Designing a minibinder against CD209 antigen-like protein C

A tyrosine stands on a strand of our target, CD209 antigen-like protein C, offering a ring to pack against and both a hydroxyl and a backbone for hydrogen bonds. Nearby runs a helix rich in hydrophobic side chains. Our starting binder, 71 residues long, lays two helices across both features. All structures and binding effects here are computed predictions, and none is an experimental finding.

The target sequence: PLVGKIPFSLLKRLFMAYLVVFIDGWTYYQSSLYFISSETKSWTESRRYCTERAADLIIINNREEQDFVKNISGVAKVWIGLTDIEVEGRWKWVDGSTLTSRFWASGQPNNYKGKEEDCALIHSPGWADFPCNDKHKWICEKSVLK

The starting binder: QRLELLRRLREAVEAKMEMMDRMYARVQAAAGPEDSEEMDEVAEAWREARAKLEENFRRLREEEEEVRRRQ

Co-folded model of the target and the binder:
Amino acid sequence: PLVGKIPFSLLKRLFMAYLVVFIDGWTYYQSSLYFISSETKSWTESRRYCTERAADLIIINNREEQDFVKNISGVAKVWIGLTDIEVEGRWKWVDGSTLTSRFWASGQPNNYKGKEEDCALIHSPGWADFPCNDKHKWICEKSVLK
Amino acid sequence: QRLELLRRLREAVEAKMEMMDRMYARVQAAAGPEDSEEMDEVAEAWREARAKLEENFRRLREEEEEVRRRQ
Repeated sequence: PLVGKIPFSLLKRLFMAYLVVFIDGWTYYQSSLYFISSETKSWTESRRYCTERAADLIIINNREEQDFVKNISGVAKVWIGLTDIEVEGRWKWVDGSTLTSRFWASGQPNNYKGKEEDCALIHSPGWADFPCNDKHKWICEKSVLK
Repeated sequence: QRLELLRRLREAVEAKMEMMDRMYARVQAAAGPEDSEEMDEVAEAWREARAKLEENFRRLREEEEEVRRRQ
């Protein structure tokens, strides 16, 4: 096509925007897409990030999924979709389902400081409870077989 | 059905990678000597994004092979 040359600066901006908008870093594993953030947010803001993208904070159903998520999380603390905000001590996944597999780290949940540690995150080698307002990385999950 | 879905997902990842590489090539072609520092930043971003897409492609291909093996 007979189109005038586009300046470098505009092409650079378009490319960088494409990476942000369309190359979102989602990883495929066992019929789901997973996104682990590079930035940090509170539990509630992390959840909103996921739901705005037709996903939710991850629900971990089995050992294989726990091991996969731990592997892609590295050494970071990473929010998961588990909380006892509604009833202290009664942990529920974000979809309301019953906690069936449990991967709490030794001594967790511990209610350290007693209050506002109502959200769960991955903290090698398992899960730990932390204040929901703390900022951490997060992981979203969405099913591709829906 | 599962195999077809996985194939479509792998093809979508490949299409994203192809579009990204085409856009990168155009940025490269438009760059002059004065743009070398900015071009280094672009190249690093391209490599990082490409590595993520390549990993997704590999995982999808592995799952396709596993599904095929069970048939």

Each round mutates the current lead, meaning the best binder so far, and is judged against it.

Round 1 is V42F. Binder V42, on helix 2, rests against K12 and F15 of the target helix. May I ask whether V42F is bad news for binding?

Prediction: Yes, it's bad news. The variant has no reliable pose on the target. A plausible reading is that a phenyl ring is too large for the space valine occupies.

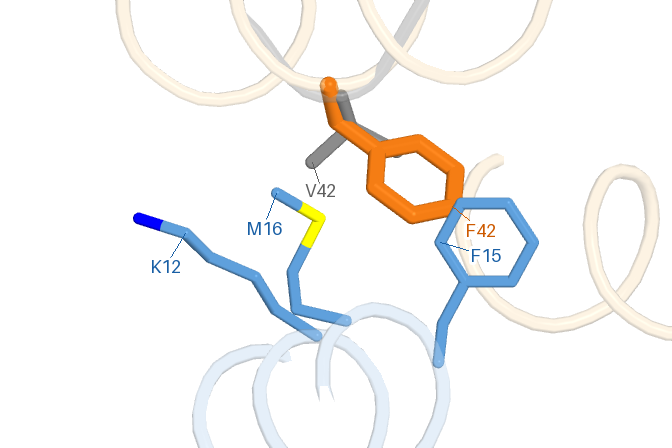
V42F laid onto the earlier pose, with the old side chain gray, the new one orange, and target K12, F15 and M16 blue. Dashes in these pictures mark polar contacts in a single prediction; the discussion ignores those that don't recur across predictions.

Round 2 is L9F/M20V/E63Q. On helix 1, L9 touches target V144 and M20 touches target F15 and L19; on helix 2, E63 meets target Y28. Is binding diminished in this variant?

Prediction: No, it is essentially undiminished, and the lead stays. The pose shifts: F9 lies against target F68 and I72, V20 meets target F15, Y18, L19 and I23, and Q63 grazes target I72. Binder N56 loses its hydrogen bond to the target W26 backbone. Gains and losses may cancel.

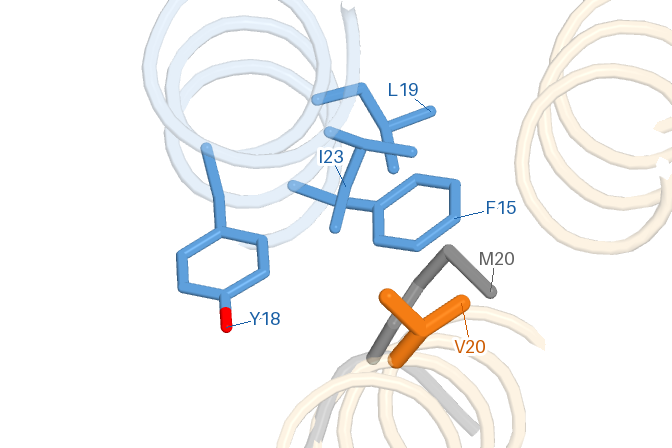
M20V, with the old binder laid onto the new pose, beside target F15, Y18, L19 and I23.

Round 3 is M20I/R26M/S36A. On helix 1, M20 contacts target F15 and L19, and R26 contacts target L11; S36, on helix 2, has no steady partner. Is this variant a stronger binder than the current lead?

Prediction: No, about equivalent. I20 keeps target L19 and trades F15 for Y18 and I23, M26 still reaches target L11, and A36 makes no lasting contact. Binder M39 settles against target F8. One set of hydrophobic contacts seems to replace another.

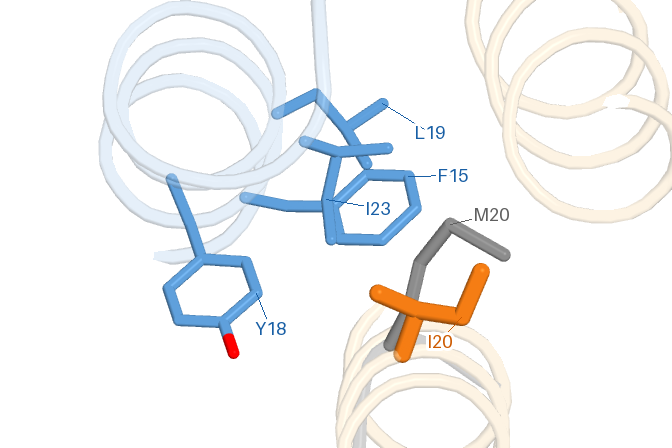
M20I with target F15, Y18, L19 and I23.

Round 4 is L6F, early in helix 1, where the leucine leans on target Y28. Is the effect on affinity positive, negative, or null?

Prediction: Null. F6 only brushes target Y28, although binder N56 gains packing against it. Placing two aromatic rings near each other does not ensure that they stack.

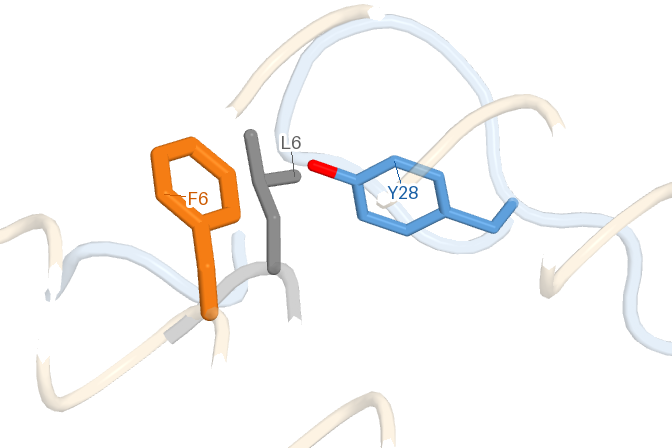
L6F with target Y28.

Round 5 is R26A, which trims the long, charged side chain lying against target L11 to a methyl group. Could it weaken the interaction?

Prediction: Unlikely; it should stay similar. The pose is too uncertain to read contacts from, but the outcome suggests that the arginine contributes little.

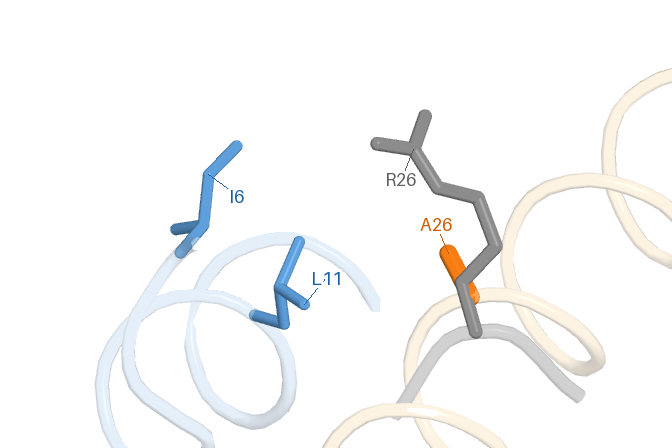
R26A with target I6 and L11.

Round 6 is M39F, on helix 2, where the methionine just skims target F8. Is complex formation favoured or disfavoured?

Prediction: Neither. No dependable pose emerges, so we cannot say whether the new ring finds target F8.

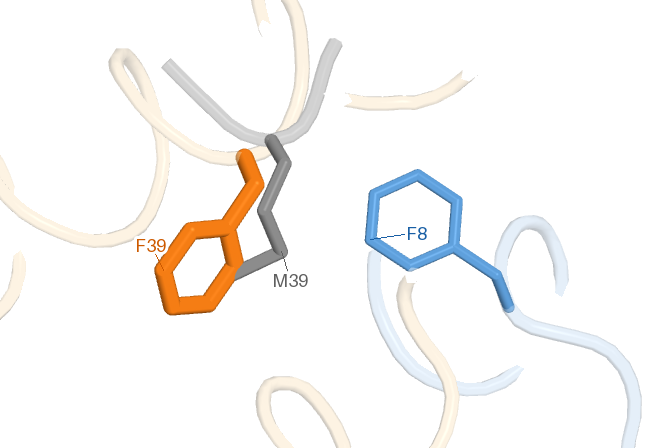
M39F with target F8.

Round 7 is M19Y/A31M/L53I. M19 on helix 1 touches target Y18, A31 in the loop touches target F8, and L53 on helix 2 touches target I23. Is this trio bad news for binding?

Prediction: Yes, it is. The binder's placement becomes uncertain, and with three sites altered together we cannot assign the loss to any one.

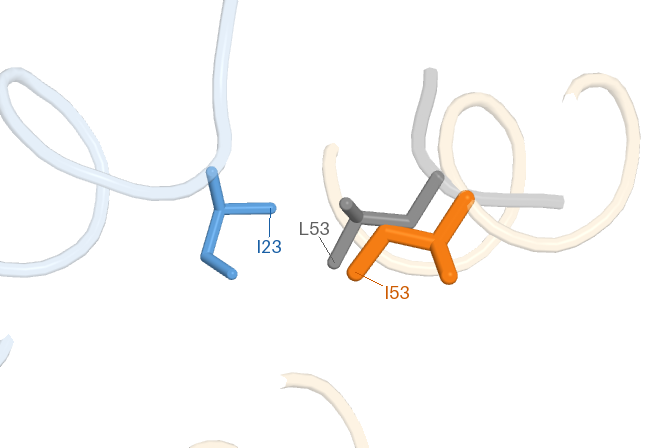
L53I with target I23.

Round 8 is A45F, on helix 2, where the small alanine faces target M16. Is binding diminished?

Prediction: No, it stays about level. The ring appears tolerated without benefit, and there is no trustworthy pose to show why.

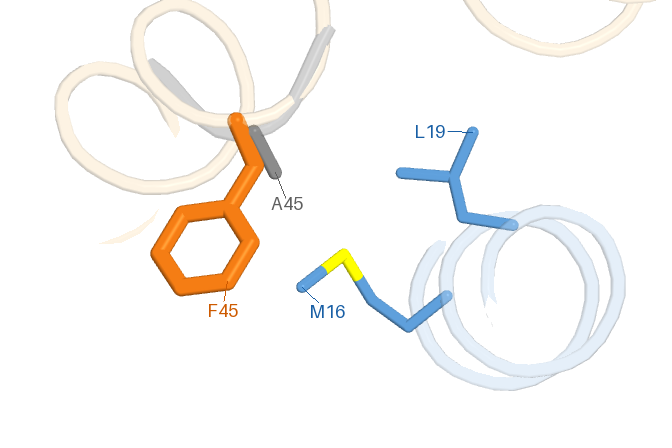
A45F laid onto the earlier pose, with target M16 and L19.

Round 9 is V42Y, returning to the valine beside target K12 and F15. Is this variant a stronger binder than the current lead?

Prediction: No, weaker, and without a settled pose. Tyrosine and phenylalanine both lose here, which points to their shared bulk as the likely trouble.

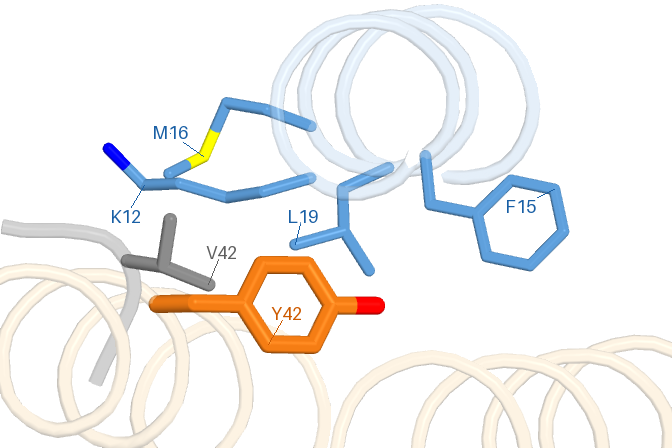
V42Y with target K12, F15, M16 and L19.

Round 10 is R26M alone, replacing the arginine at target L11 with a flexible, uncharged chain. Is the effect on affinity positive, negative, or null?

Prediction: Null. The new contacts cannot be placed reliably, but the charge again seems dispensable. Our lead is still the starting design.

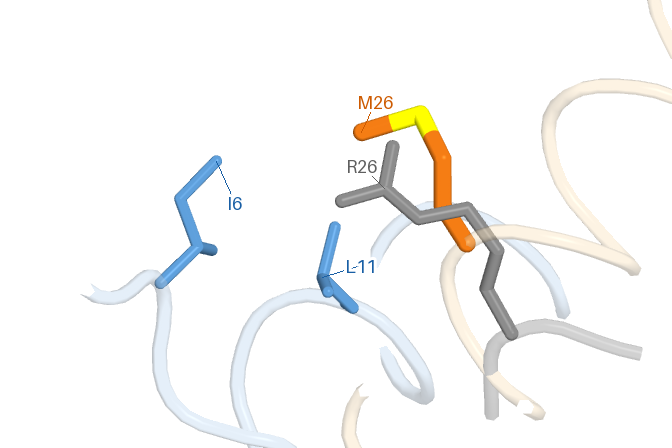
R26M with target I6 and L11.

Round 11 is L60I, on helix 2, where the leucine presses against target Y28. Could moving the branch of this side chain weaken the interaction?

Prediction: Unlikely; it should strengthen it, and L60I is carried forward. I60 still meets target Y28, and binder N56 now packs there too, while binder L6 and E63 lose their packing on that ring and binder L5 leaves target V144. Isoleucine branches nearer the backbone and may seat the tyrosine better, though the contacts alone do not explain the gain.

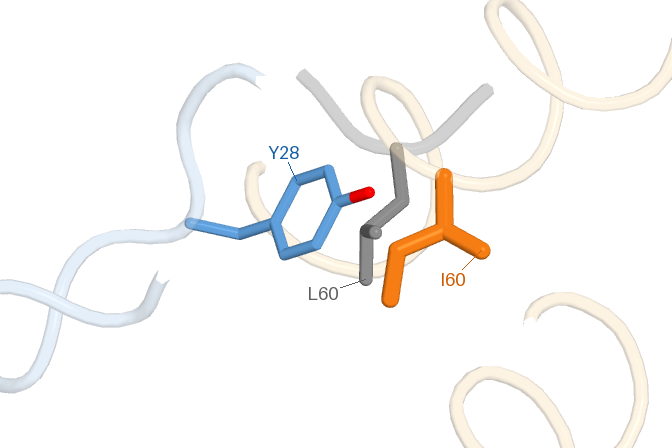
L60I with target Y28.

Round 12 is R26Y/V27L/L53Q. R26 touches target L11, its neighbour V27 nestles among target F8, L11, K12 and F15, and L53 meets target I23. Is complex formation favoured or disfavoured?

Prediction: Neither, so the lead stays. Y26 turns to target V3, while L27 and Q53 keep the old partners. Binder K52 gains a hydrogen bond to the target G25 backbone, but binder L5 and A30 lose target L145 and F8 respectively, perhaps an even exchange.

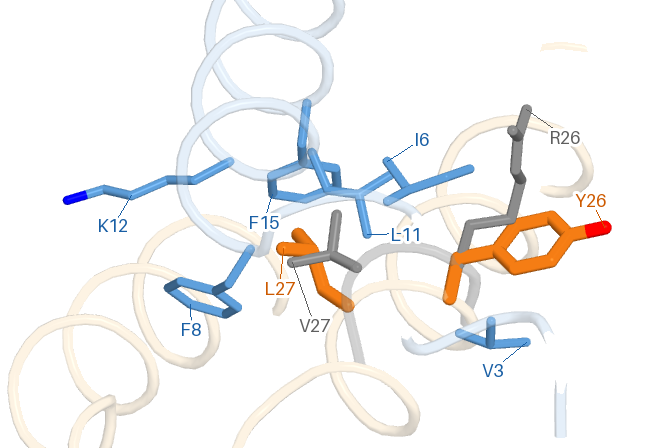
V27L and R26Y with target V3, I6, F8, L11, K12 and F15.

Round 13 is R26Q, putting a neutral amide where arginine lies along target L11. Would you call this bad news for binding?

Prediction: No, neither good nor bad. Q26 keeps the contact with target L11. Alanine, methionine and glutamine each leave the outcome about unchanged, so this position looks permissive.

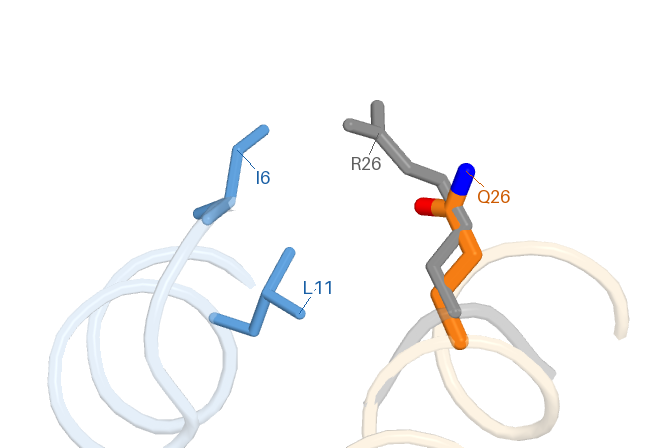
R26Q with target I6 and L11.

Round 14 is A45Y/E48K/E63D, all on helix 2. In the current lead, A45 touches target M16, E48 has no steady partner, and E63 hydrogen bonds to target Y28 and S31. Is binding diminished?

Prediction: No; it is greatly enhanced, and all three mutations join the lead. Y45 spreads over target M16, L19, V20 and I23, K48 reaches target I23, and D63 packs against and hydrogen bonds to target Y28, giving up S31. On helix 1, K16 and M20 gain target F22, while K16 lets go of target Y18 and I23, and M19 of target Y18.

It is tempting to credit Y45 for covering a hydrophobic patch. Remember, though, that A45F alone brings no gain on the starting design. The hydroxyl, the accompanying mutations or the presence of I60 may matter, and no variant separates them.

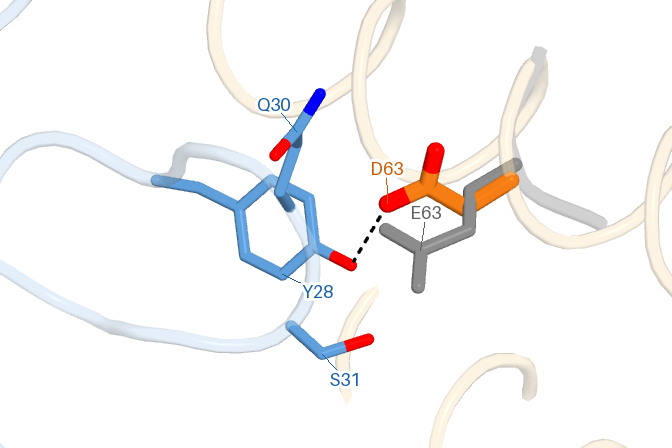
E63D with target Y28, Q30 and S31.

Round 15 is K16H/D35E/N56F. K16 on helix 1 contacts target F22, and D35 in the loop contacts target F8. N56 on helix 2 hydrogen bonds to the backbone of target W26 and Y28 and lies against target T27 and Y28. Is this variant a stronger binder than the current lead?

Prediction: No, far weaker, with no reliable pose. An asparagine amide can both donate and accept hydrogen bonds along a strand, whereas a phenyl ring cannot replace those bonds. That is a likely cause, though the other two mutations may share in it.

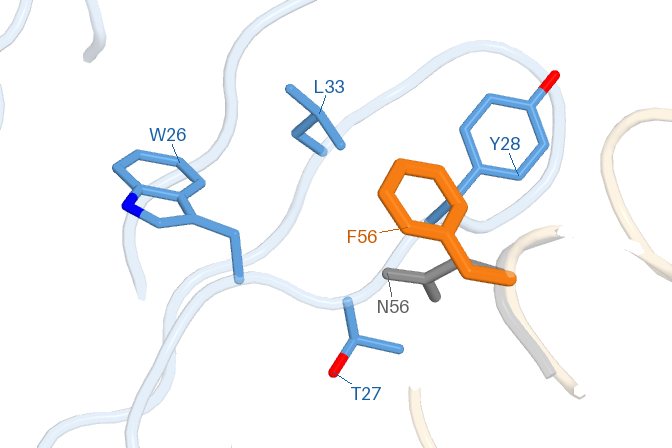
N56F with target W26, T27, Y28 and L33.

Round 16 is L5I, near the start of helix 1, where the leucine touches target L145. Is the effect on affinity positive, negative, or null?

Prediction: Positive, and L5I is carried forward. I5 touches the same target leucine, so the contacts offer no explanation; a subtly better fit is one possibility.

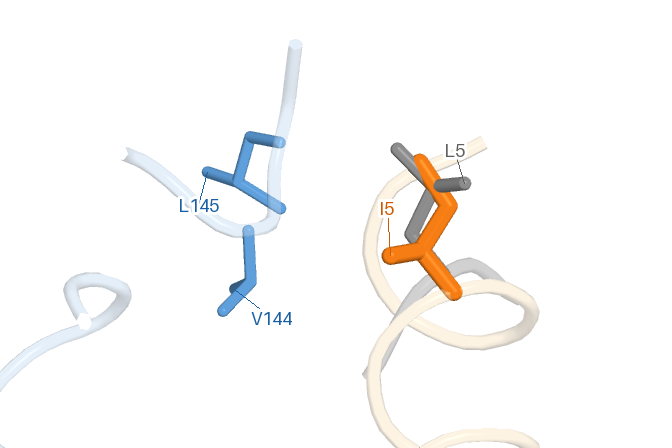
L5I with target V144 and L145.

Round 17 is Y24T, on helix 1, where the tyrosine rests against target F15. Could it weaken the interaction?

Prediction: Yes, it likely weakens it greatly. T24 scarcely reaches target F15. Binder M20 loses target F22, and binder E41 and V42 lose target M16, despite new contacts from binder M19, W46 and L53. The large ring probably both covers target F15 and helps position the surrounding interface, and threonine is also a poor helix former.

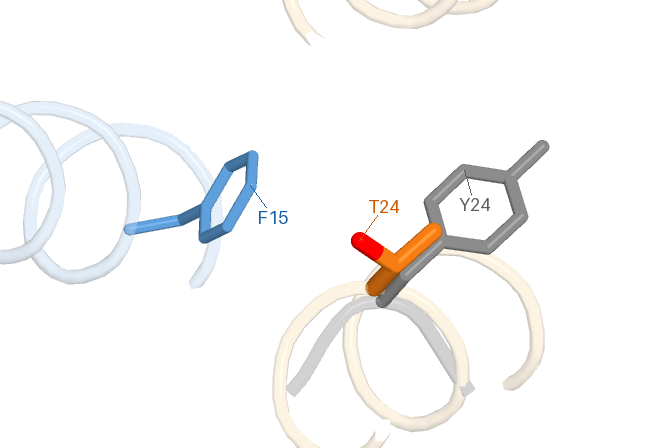
Y24T with target F15.

The best design is therefore the lead from round 16, L5I/A45Y/E48K/L60I/E63D, which is predicted to bind far better than the start.

Its sequence: QRLEILRRLREAVEAKMEMMDRMYARVQAAAGPEDSEEMDEVAEYWRKARAKLEENFRRIREDEEEVRRRQ

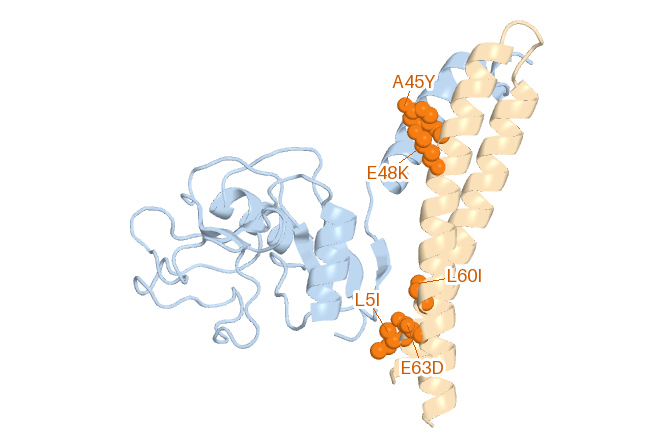
The whole final complex, with the target pale blue, the binder pale orange, and side chains that differ from the start as orange spheres.

So what does this target want? Along its helix, the predictions favour broad hydrophobic cover. Binder M20, M23, Y24, V27 and V42 surround target F15, with a large ring preferred to threonine at 24 and compact valine preferred to a ring at 42. Binder E38 and E41 add salt bridges to target K12. Binder Y45 and K48 extend the cover to target I23 and are favoured as a set with D63, while binder position 26 accepts varied side chains.

At the strand, the predictions favour a polar and hydrophobic grip around target Y28: binder N56 to bond with the backbone, I60 against the ring, and D63 for a further hydrogen bond. Isoleucine is also preferred to leucine at binder position 5, against target L145. The changes to avoid, on these predictions, are phenylalanine or tyrosine at 42, shrinking Y24 to threonine, and the combinations M19Y/A31M/L53I and K16H/D35E/N56F, the latter of which removes the amide that pairs with the target's strand.